# Two Helices Against a Phenylalanine and Two Strands: A Flavin Reductase-like Domain

How can a small helical protein cover a greasy aromatic ring while also satisfying the polar backbone and charged groups around it? That is the problem posed by this site on a flavin reductase like domain-containing protein from Rhodobacterales. Both the structures and the binding outcomes below are computed: they are read from modelled complexes, not measured at the bench.

Target sequence: MAKRESETLVPSRLVDEYKTAMRHVASQVAVVTFPTEAGRNGITCTAICSASTEPPALVVSINRSTEACDAIAKAGVFVVNHLNEEQSEIARQFSSSGNAQQRFSVGFWSVGETGAPILGAATANFECRVEKVMEFGEHRMFVGTVVSVQIDDGSALLYRDGFFRRLVVE

Starting binder, 64 residues: MTIEEIVAKIIKEVEEIKKIEDKAERIDAFQKAMNENIAALEEAGATPKEIHQLVKQGIKEGKQ

Here is the predicted structure of the unmutated complex.
Amino acid sequence: MAKRESETLVPSRLVDEYKTAMRHVASQVAVVTFPTEAGRNGITCTAICSASTEPPALVVSINRSTEACDAIAKAGVFVVNHLNEEQSEIARQFSSSGNAQQRFSVGFWSVGETGAPILGAATANFECRVEKVMEFGEHRMFVGTVVSVQIDDGSALLYRDGFFRRLVVE
Amino acid sequence: MTIEEIVAKIIKEVEEIKKIEDKAERIDAFQKAMNENIAALEEAGATPKEIHQLVKQGIKEGKQ
């Protein structure tokens, strides 16, 4: 009874353990960008993985409560921009509650063949078309077929346990 | 402007911007200049790959 009354505001013990364990995973930071009716937007994301090589495809997982979630579904296209270690301010801009004009005031952005924004000097950019959409829990997962790629030499910007991290070359 | 003229402009601007002593002022000037050059390259018909390559090249050359 006490657990039921507070549970809508406090995660279960397993949920808390899951969140804690996931903070121990290091991931490269990306910004997922897309066109909108008003222009463009994006969202900082680490929930990205390869889905296929033939055809080239990846998955991004976006919280359904975000404007990005509906915007990507509506646009049918997006770009995954994997950040380099000098781009942490871009990561902050696209994870904050700021507006799109403020977000795109940092970094150098061009328009991709999909119409989605492409970040200059990112370690990699994947232009994608949405192929499948799946919902599970509080997230929507987009399978995107890759239609164009760019690569740059920079080192990855990582995120682990609430901090941006750099790779160490030994 | 042609693509070649825009690249030459990037080089010259970077040479001048690097002379700015105040770091915050230098960063702001650099950001503004590159955004304008990217827009100009798009209008001149450069592809995204070409734009990012040309901007990177002009920055490197302007810093030398």
């Amino acid at each position: 009874m006490a657990k039921r009354e507070s549970e809508t505001l406090v995660p279960s013990r397993l949920v808390d353990e899951y969140k804690t364990a996931m903070r121990h995973v290091a991931s490269q930071v990306a910004v997922v960008t897309f066109p909108t009716e008003a222009g463009r937007n994006g969202i900082t994301c680490t929930a990205i993985c390869s889905a296929s090589t033939e055809p080239p495809a990846l998955v991004v997982s976006i919280n359904r409560s975000t404007e990005a979630c509906d915007a990507i579904a509506k646009a049918g296209v997006f770009v995954v921009n994997h950040l380099n270690e000098e781009q942490s301010e871009i990561a902050r801009q696209f994870s904050s509650s700021g507006n799109a004009q403020q977000r795109f005031s940092v970094g150098f952005w061009s328009v991709g063949e999909t119409g989605a924004p492409i970040l200059g000097a990112a370690t990699a950019n994947f232009e994608c078309r949405v192929e499948k959409v799946m919902e599970f829990g509080e997230h929507r997962m987009f399978v995107g077929t890759v239609v164009s790629v760019q690569i740059d030499d920079g080192s990855a910007l990582l995120y682990r346990d609430g901090f941006f991290r750099r790779l160490v070359v030994e | 402007m042609t693509i070649e003229e825009i690249v030459a402009k990037i080089i010259k601007e970077v040479e001048e911007i690097k002379k700015i002593e105040d770091k915050a002022e230098r960063i702001d000037a650099f950001q503004k200049a590159m955004n304008e050059n990217i827009a100009a390259l798009e209008e001149a018909g450069a592809t995204p790959k070409e734009i990012h390559q040309l901007v990177k090249q002009g920055i490197k050359e302007g810093k030398q």

On the target, F108 sits in a loop (V106 to F108) that leads into the strand W109 to G112. A second strand, S148 to D152, lies in the same site and ends in an acidic residue. The binder answers with two helices. From helix 2, F30, M34 and I38 cover target F108, Q31 hydrogen-bonds to the backbone of S105 and G107, and E42 does the same to V111. From helix 3, P48, K49, I51, H52 and K56 reach the strands.

## Trial 1: Q31W/I38L

Q: On helix 2, Q31 becomes a large aromatic and I38 becomes its isomer leucine. What happens?

A: Predicted affinity decreases sharply, and the running best stays the starting design. Q31 had paired hydrogen bonds to the loop backbone with contact on target F108; I38 touched F108 and S110. The model no longer places the variant reliably. Tryptophan cannot replace both of glutamine's hydrogen bonds, which may contribute, but the two replacements are not separated.

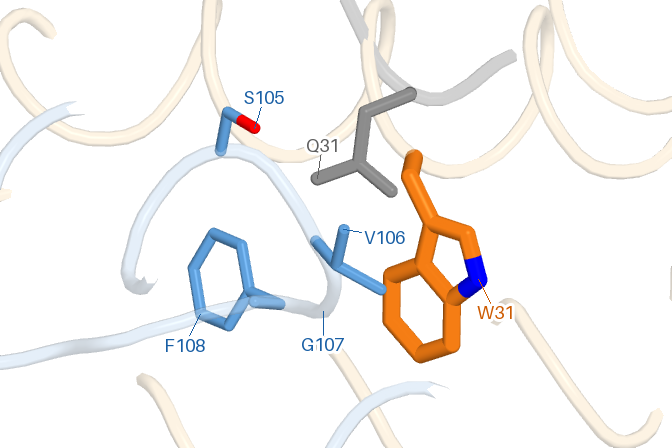
Close-up of Q31W with target residues S105, V106, G107 and F108; the old side chain is gray, the new one orange and the target blue. In every panel, a dashed line is a polar contact in that particular model; the text goes by what most predictions agree on, which may be fewer bonds.

## Trial 2: I38V/E42M

Q: I38 is trimmed to valine, and E42, near the end of helix 2, becomes methionine. Is this better or worse?

A: The pair comes out far behind in the prediction, so it is dropped. I38 had covered F108 and S110, while E42 touched S110 and hydrogen-bonded to the V111 backbone. Neither new side chain has a dependable position. A smaller greasy contact and a lost hydrogen bond are both plausible causes.

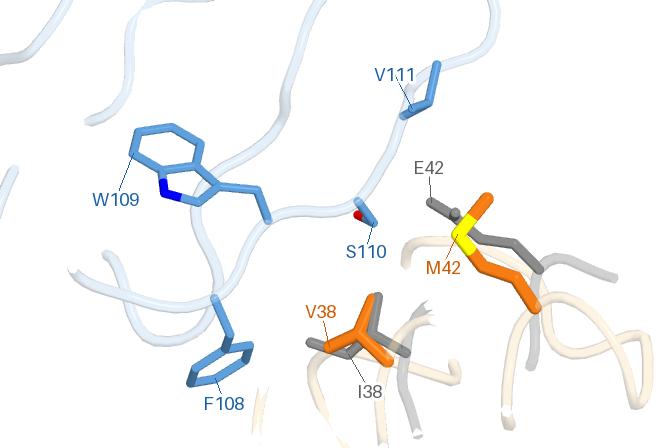
Close-up of I38V and E42M with target residues F108, W109, S110 and V111.

## Trial 3: N35S/P48F

Q: N35, in the middle of helix 2, shrinks to serine, while P48 on helix 3 grows into phenylalanine. How does the binder fare?

A: It is expected to be a much weaker binder, and the starting design remains the running best. N35 made only slight contact with target G107 and F108; P48 sat against G112 and I118. With the complex no longer modelled confidently, the bulk of phenylalanine beside G112 is one possible culprit, but the serine may matter too.

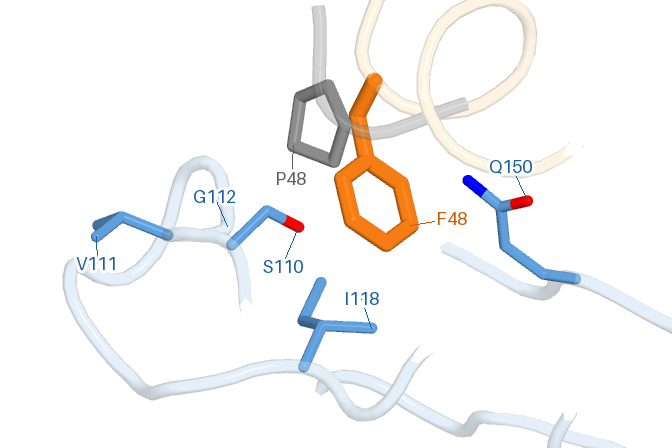
Close-up of P48F with target residues S110, V111, G112, I118 and Q150.

## Trial 4: E42M

Q: Here E42M is made alone. What does it do to the starting design?

A: It is predicted to be harmful, plainly though not as severely as the earlier pairs, and is not kept. Glutamate's hydrogen bond to the V111 backbone is something methionine's nonpolar side chain cannot readily replace. That loss probably contributes, though the uncertain pose hides what M42 does instead.

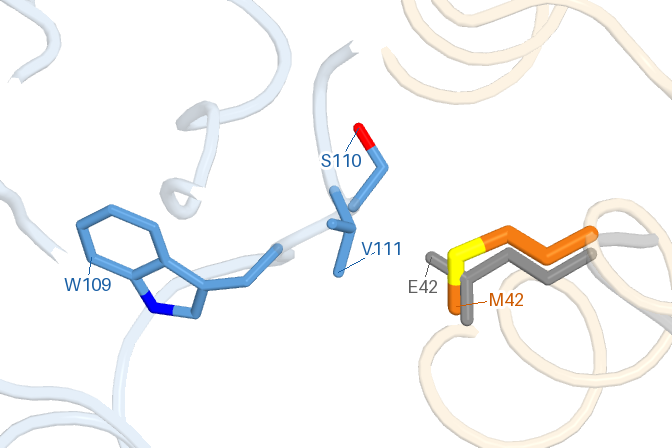
Close-up of E42M with target residues W109, S110 and V111.

## Trial 5: N35Q

Q: N35 keeps its amide but gains one carbon of length. Does the extra reach matter?

A: Predicted affinity decreases plainly, and the replacement is set aside. This is striking for a residue that only grazes target G107 and F108. Since the chemical group is unchanged, the likely issue is size, although no trustworthy pose shows where Q35 goes.

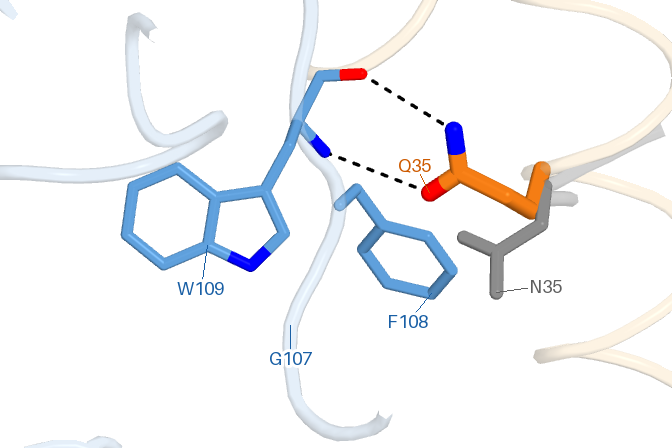
Close-up of N35Q with target residues G107, F108 and W109.

## Trial 6: N35H

Q: The same position now receives histidine, a polar ring. Is it accepted?

A: No: this variant falls far behind in the prediction, and the running best is unchanged. Histidine is bulkier than asparagine, so the result again hints that space at this position is limited. The interface is too poorly defined to show a specific clash.

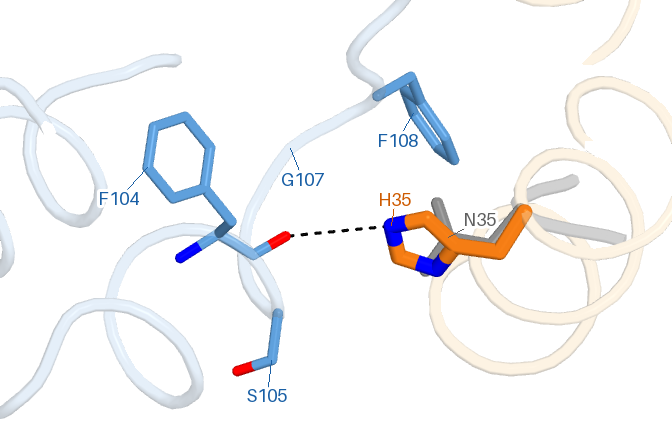
Close-up of N35H with target residues F104, S105, G107 and F108.

## Trial 7: K56V

Q: K56 on helix 3 forms a salt bridge with target D152. What if it becomes uncharged valine?

A: The replacement is predicted to be roughly harmless: affinity is about level, so the starting design is retained. V56 only brushes A121 and D152, and H52 gives up its hydrogen bond to S110. Meanwhile H52 settles on Q150, P48 on E113, and I59 gains contact with F108. These new contacts may offset the lost charge pairing.

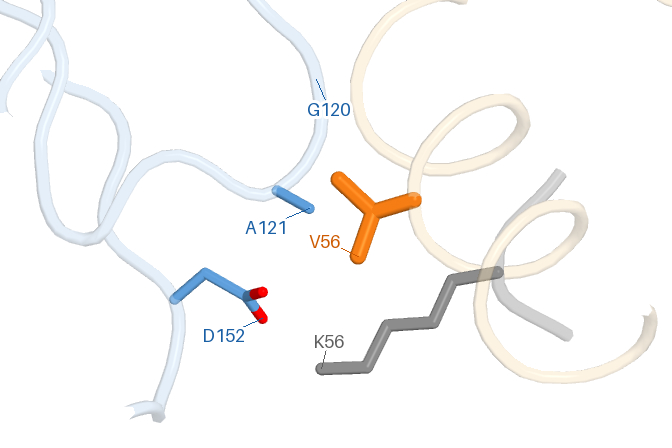
Close-up of K56V with target residues G120, A121 and D152.

## Trial 8: Q31M/M34E/I38M

Q: Three helix 2 residues facing F108 change together, one of them to an acid. What follows?

A: The triple is expected to be a far weaker binder and goes no further. Q31 had supplied backbone hydrogen bonds, and M34 and I38 greasy cover. Placing a charged glutamate where methionine met an aromatic ring is a reasonable suspect, but the trial cannot isolate it, and the new arrangement is not resolved.

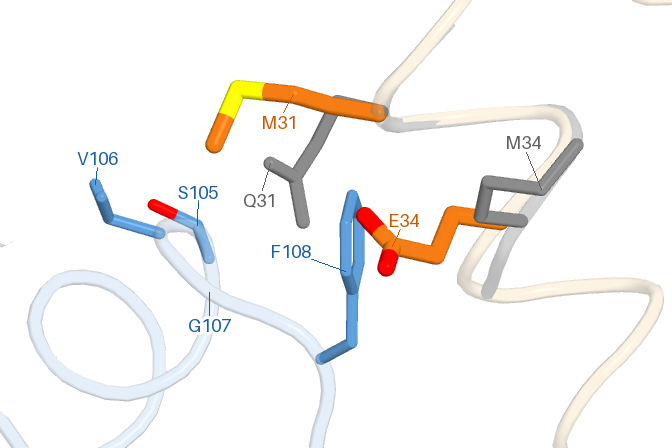
Close-up of Q31M and M34E, laid onto the earlier design's pose, with target residues S105, V106, G107 and F108.

## Trial 9: E42S/P48M/K56T

Q: E42 becomes short serine, P48 flexible methionine, and K56 uncharged threonine. Can the interface absorb all three?

A: Apparently not, as predicted affinity drops by a large margin and the starting design stands. At stake were E42's hydrogen bond to V111, P48's contact with G112 and I118, and K56's salt bridge to D152. Losing K56's charge alone was tolerated in trial 7, so suspicion shifts toward the other two changes or the combination.

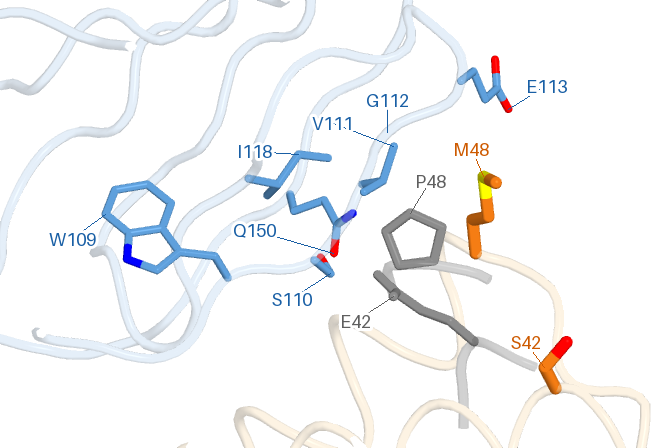
Close-up of P48M and E42S with target residues W109, S110, V111, G112, E113, I118 and Q150.

## Trial 10: I38L/I51M/H52K

Q: I38 and I51 swap to other greasy residues, while H52 becomes lysine. Does the binder improve?

A: It comes out far behind in the prediction and is discarded. H52 had hydrogen-bonded to S110 and the I118 backbone, I51 had touched S110, and I38 had covered F108 and S110. Lysine differs from histidine in shape and charge, which could disturb that polar network; the share of each replacement is unknown.

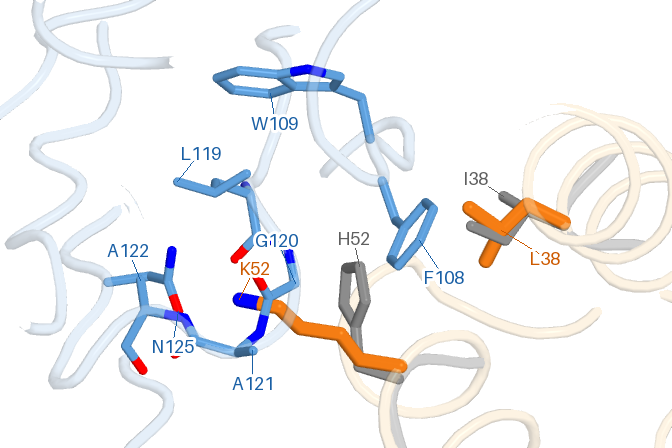
Close-up of H52K and I38L, laid onto the earlier design's pose, with target residues F108, W109, L119, G120, A121, A122 and N125.

## Trial 11: Q31N/E42M

Q: Q31 is shortened to asparagine, and E42M returns alongside it. What does the pair do?

A: Predicted affinity increases by a large margin, and both replacements are carried forward. N31 now rests on G107, without the old hydrogen bonds, and M42 has no steady target contact. The notable gain is at unchanged N35, which now contacts F108 and hydrogen-bonds to the backbone of G107 and W109. Shorter N31 may let the helix settle differently. E42M alone was harmful, but Q31N was never tried alone, so the credit belongs to the pair.

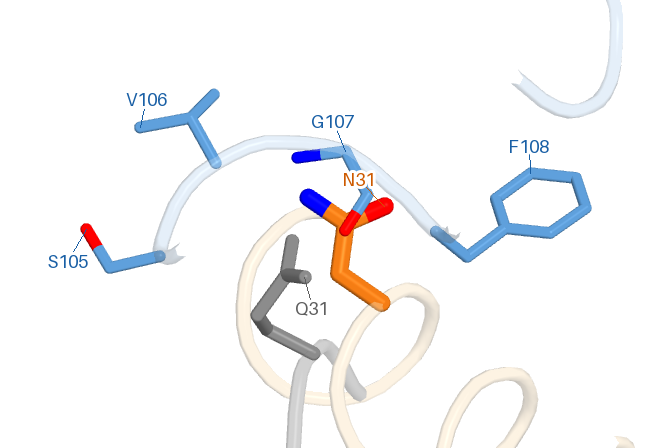
Close-up of Q31N with target residues S105, V106, G107 and F108.

## Trial 12: N35D/K49R

Q: In the new running best, N35 becomes acidic aspartate and K49 becomes arginine. What is the effect?

A: The pair is predicted to be very harmful, and the trial 11 design stays in place. N35 held two backbone hydrogen bonds, whereas K49 only grazed S148 and Q150. Aspartate is close to asparagine in size but lacks the amide NH₂ and carries a charge, a likely handicap here. K49R may also contribute.

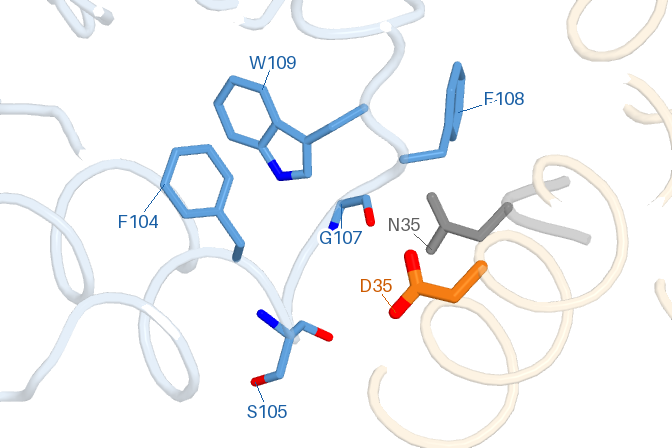
Close-up of N35D with target residues F104, S105, G107, F108 and W109.

## Trial 13: F30Y/M34L/K49R

Q: F30 gains a hydroxyl, M34 becomes leucine, and K49 is again arginine. Does the site take these milder swaps?

A: This version is expected to be a much weaker binder, so nothing is kept. F30 and M34 both lie on target F108. Tyrosine's added polarity could suit that greasy contact less well, but no single change can be blamed, and no reliable pose helps decide.

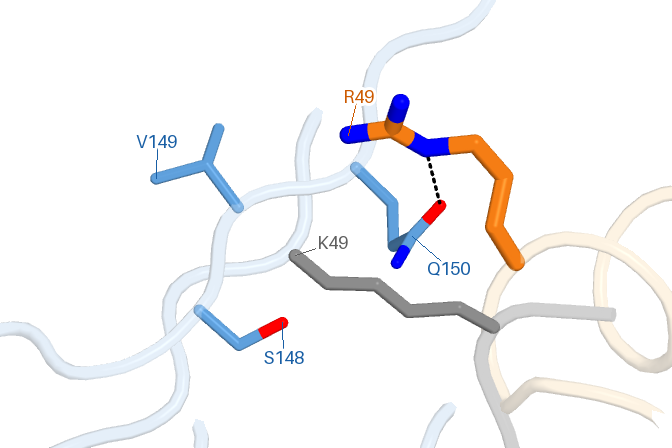
Close-up of K49R with target residues S148, V149 and Q150.

## Trial 14: F30L/I38V/P48T

Q: F30 loses its ring, I38 is trimmed, and P48 becomes threonine. What is the result?

A: Predicted affinity again falls steeply, leaving the running best untouched. F30 and I38 covered F108, with I38 also reaching W109 and S110, while P48 met G112 and E113. The first two replacements reduce greasy surface, a plausible cost beside F108; threonine's part remains open.

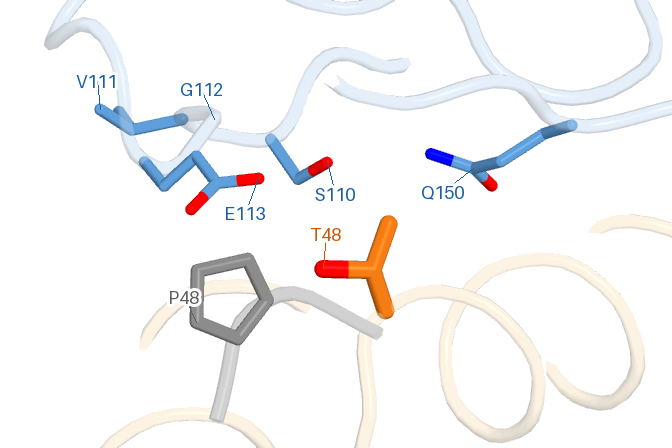
Close-up of P48T with target residues S110, V111, G112, E113 and Q150.

## Trial 15: M34F/H52R/K56N

Q: M34 becomes aromatic, H52 becomes arginine, and K56 gives up its charge for asparagine. Better or worse?

A: Far worse, according to the prediction, and the trial 11 design continues. M34 had covered F108, H52 had hydrogen-bonded to Q150, and K56 had paired with D152. Phenylalanine and arginine are both bulkier than what they replace, so crowding is possible but not demonstrated.

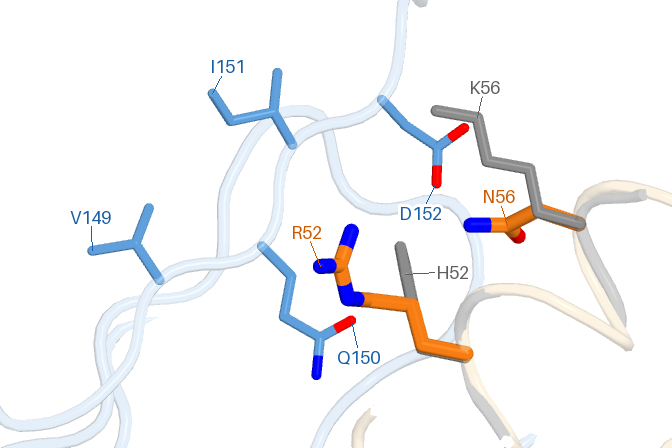
Close-up of H52R and K56N, laid onto the earlier design's pose, with target residues V149, Q150, I151 and D152.

## Trial 16: I51V

Q: I51 on helix 3 loses one carbon. Is that enough to matter?

A: Yes: it comes out ahead in the prediction, and V51 joins the running best. Both side chains only skim S110, while H52 loses its hydrogen bond to Q150 and K56 its salt bridge to D152. The contacts therefore do not explain the gain.

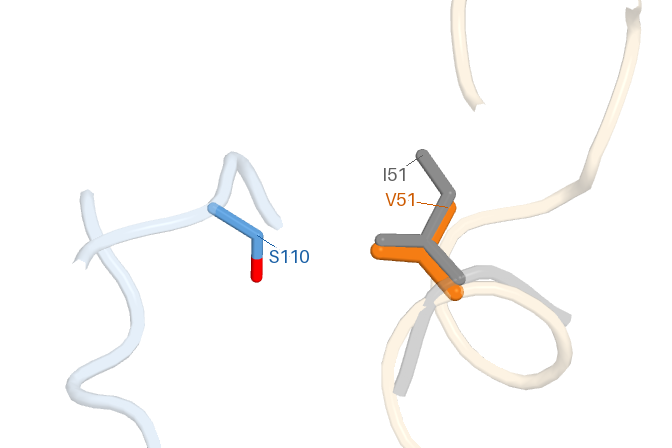
Close-up of I51V with target residue S110.

## Trial 17: E13D/I27T/A29L

Q: One helix 1 residue and two on helix 2 change, none of them in steady contact with the target. Can they still count?

A: They are predicted to be helpful together, and all three are carried forward. None gains a target contact, so the interface offers no explanation. An effect on the binder's own folding or packing is possible, but untested.

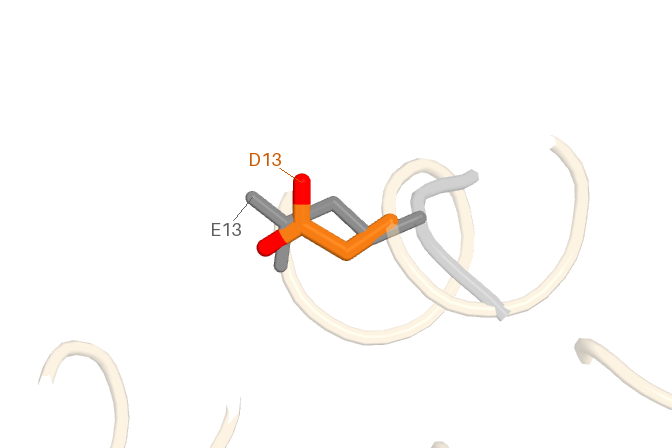
Close-up of E13D, with no target residue close enough to be drawn.

## The final design

The overall best is the trial 17 design, which carries Q31N/E42M, I51V and E13D/I27T/A29L. It is predicted to be a far stronger binder than the start.

Final binder: MTIEEIVAKIIKDVEEIKKIEDKAERTDLFNKAMNENIAALMEAGATPKEVHQLVKQGIKEGKQ

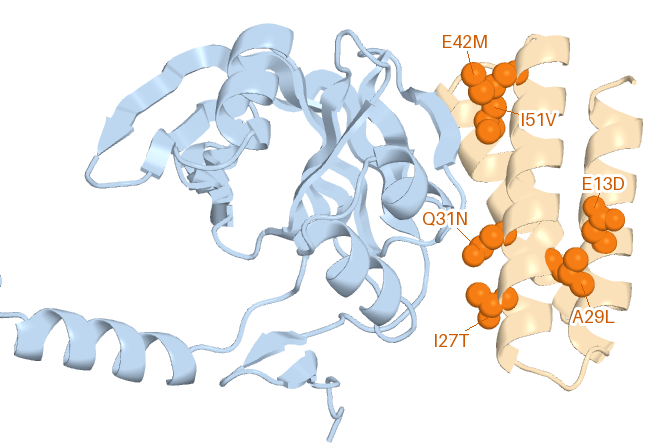
The whole final complex, with the target pale blue, the binder pale orange, and the side chains that differ from the start shown as orange spheres.

## What this target wants from a binder

The predictions favor a greasy patch over target F108, built from F30, M34 and I38 on helix 2, with V55 and I59 helping from helix 3. Every replacement tried at the first three came out behind, always in company, so keeping them is prudent rather than proven.

The clearest polar requirement is N35, whose side chain hydrogen-bonds to the backbone of G107 and W109 in the final model. Glutamine and histidine each failed there alone; serine and aspartate failed in combinations. Nearby, small N31 against G107 is favored together with M42, which finally rests on V111. M42 without N31 was predicted to be harmful.

On helix 3, P48 sits on G112 and E113, K49 hydrogen-bonds to S148 and the V149 backbone, and H52 lies on Q150. Changes at all three fared badly, though never in isolation. K56 suits acidic D152, yet valine was tolerated in the starting design, so that charge looks useful rather than essential. At position 51, valine is preferred to isoleucine.

What to avoid, on this evidence, is a resized or charged residue at N35, and several simultaneous changes to the contact residues. Residues away from the target also deserve attention, even when the contacts cannot say why.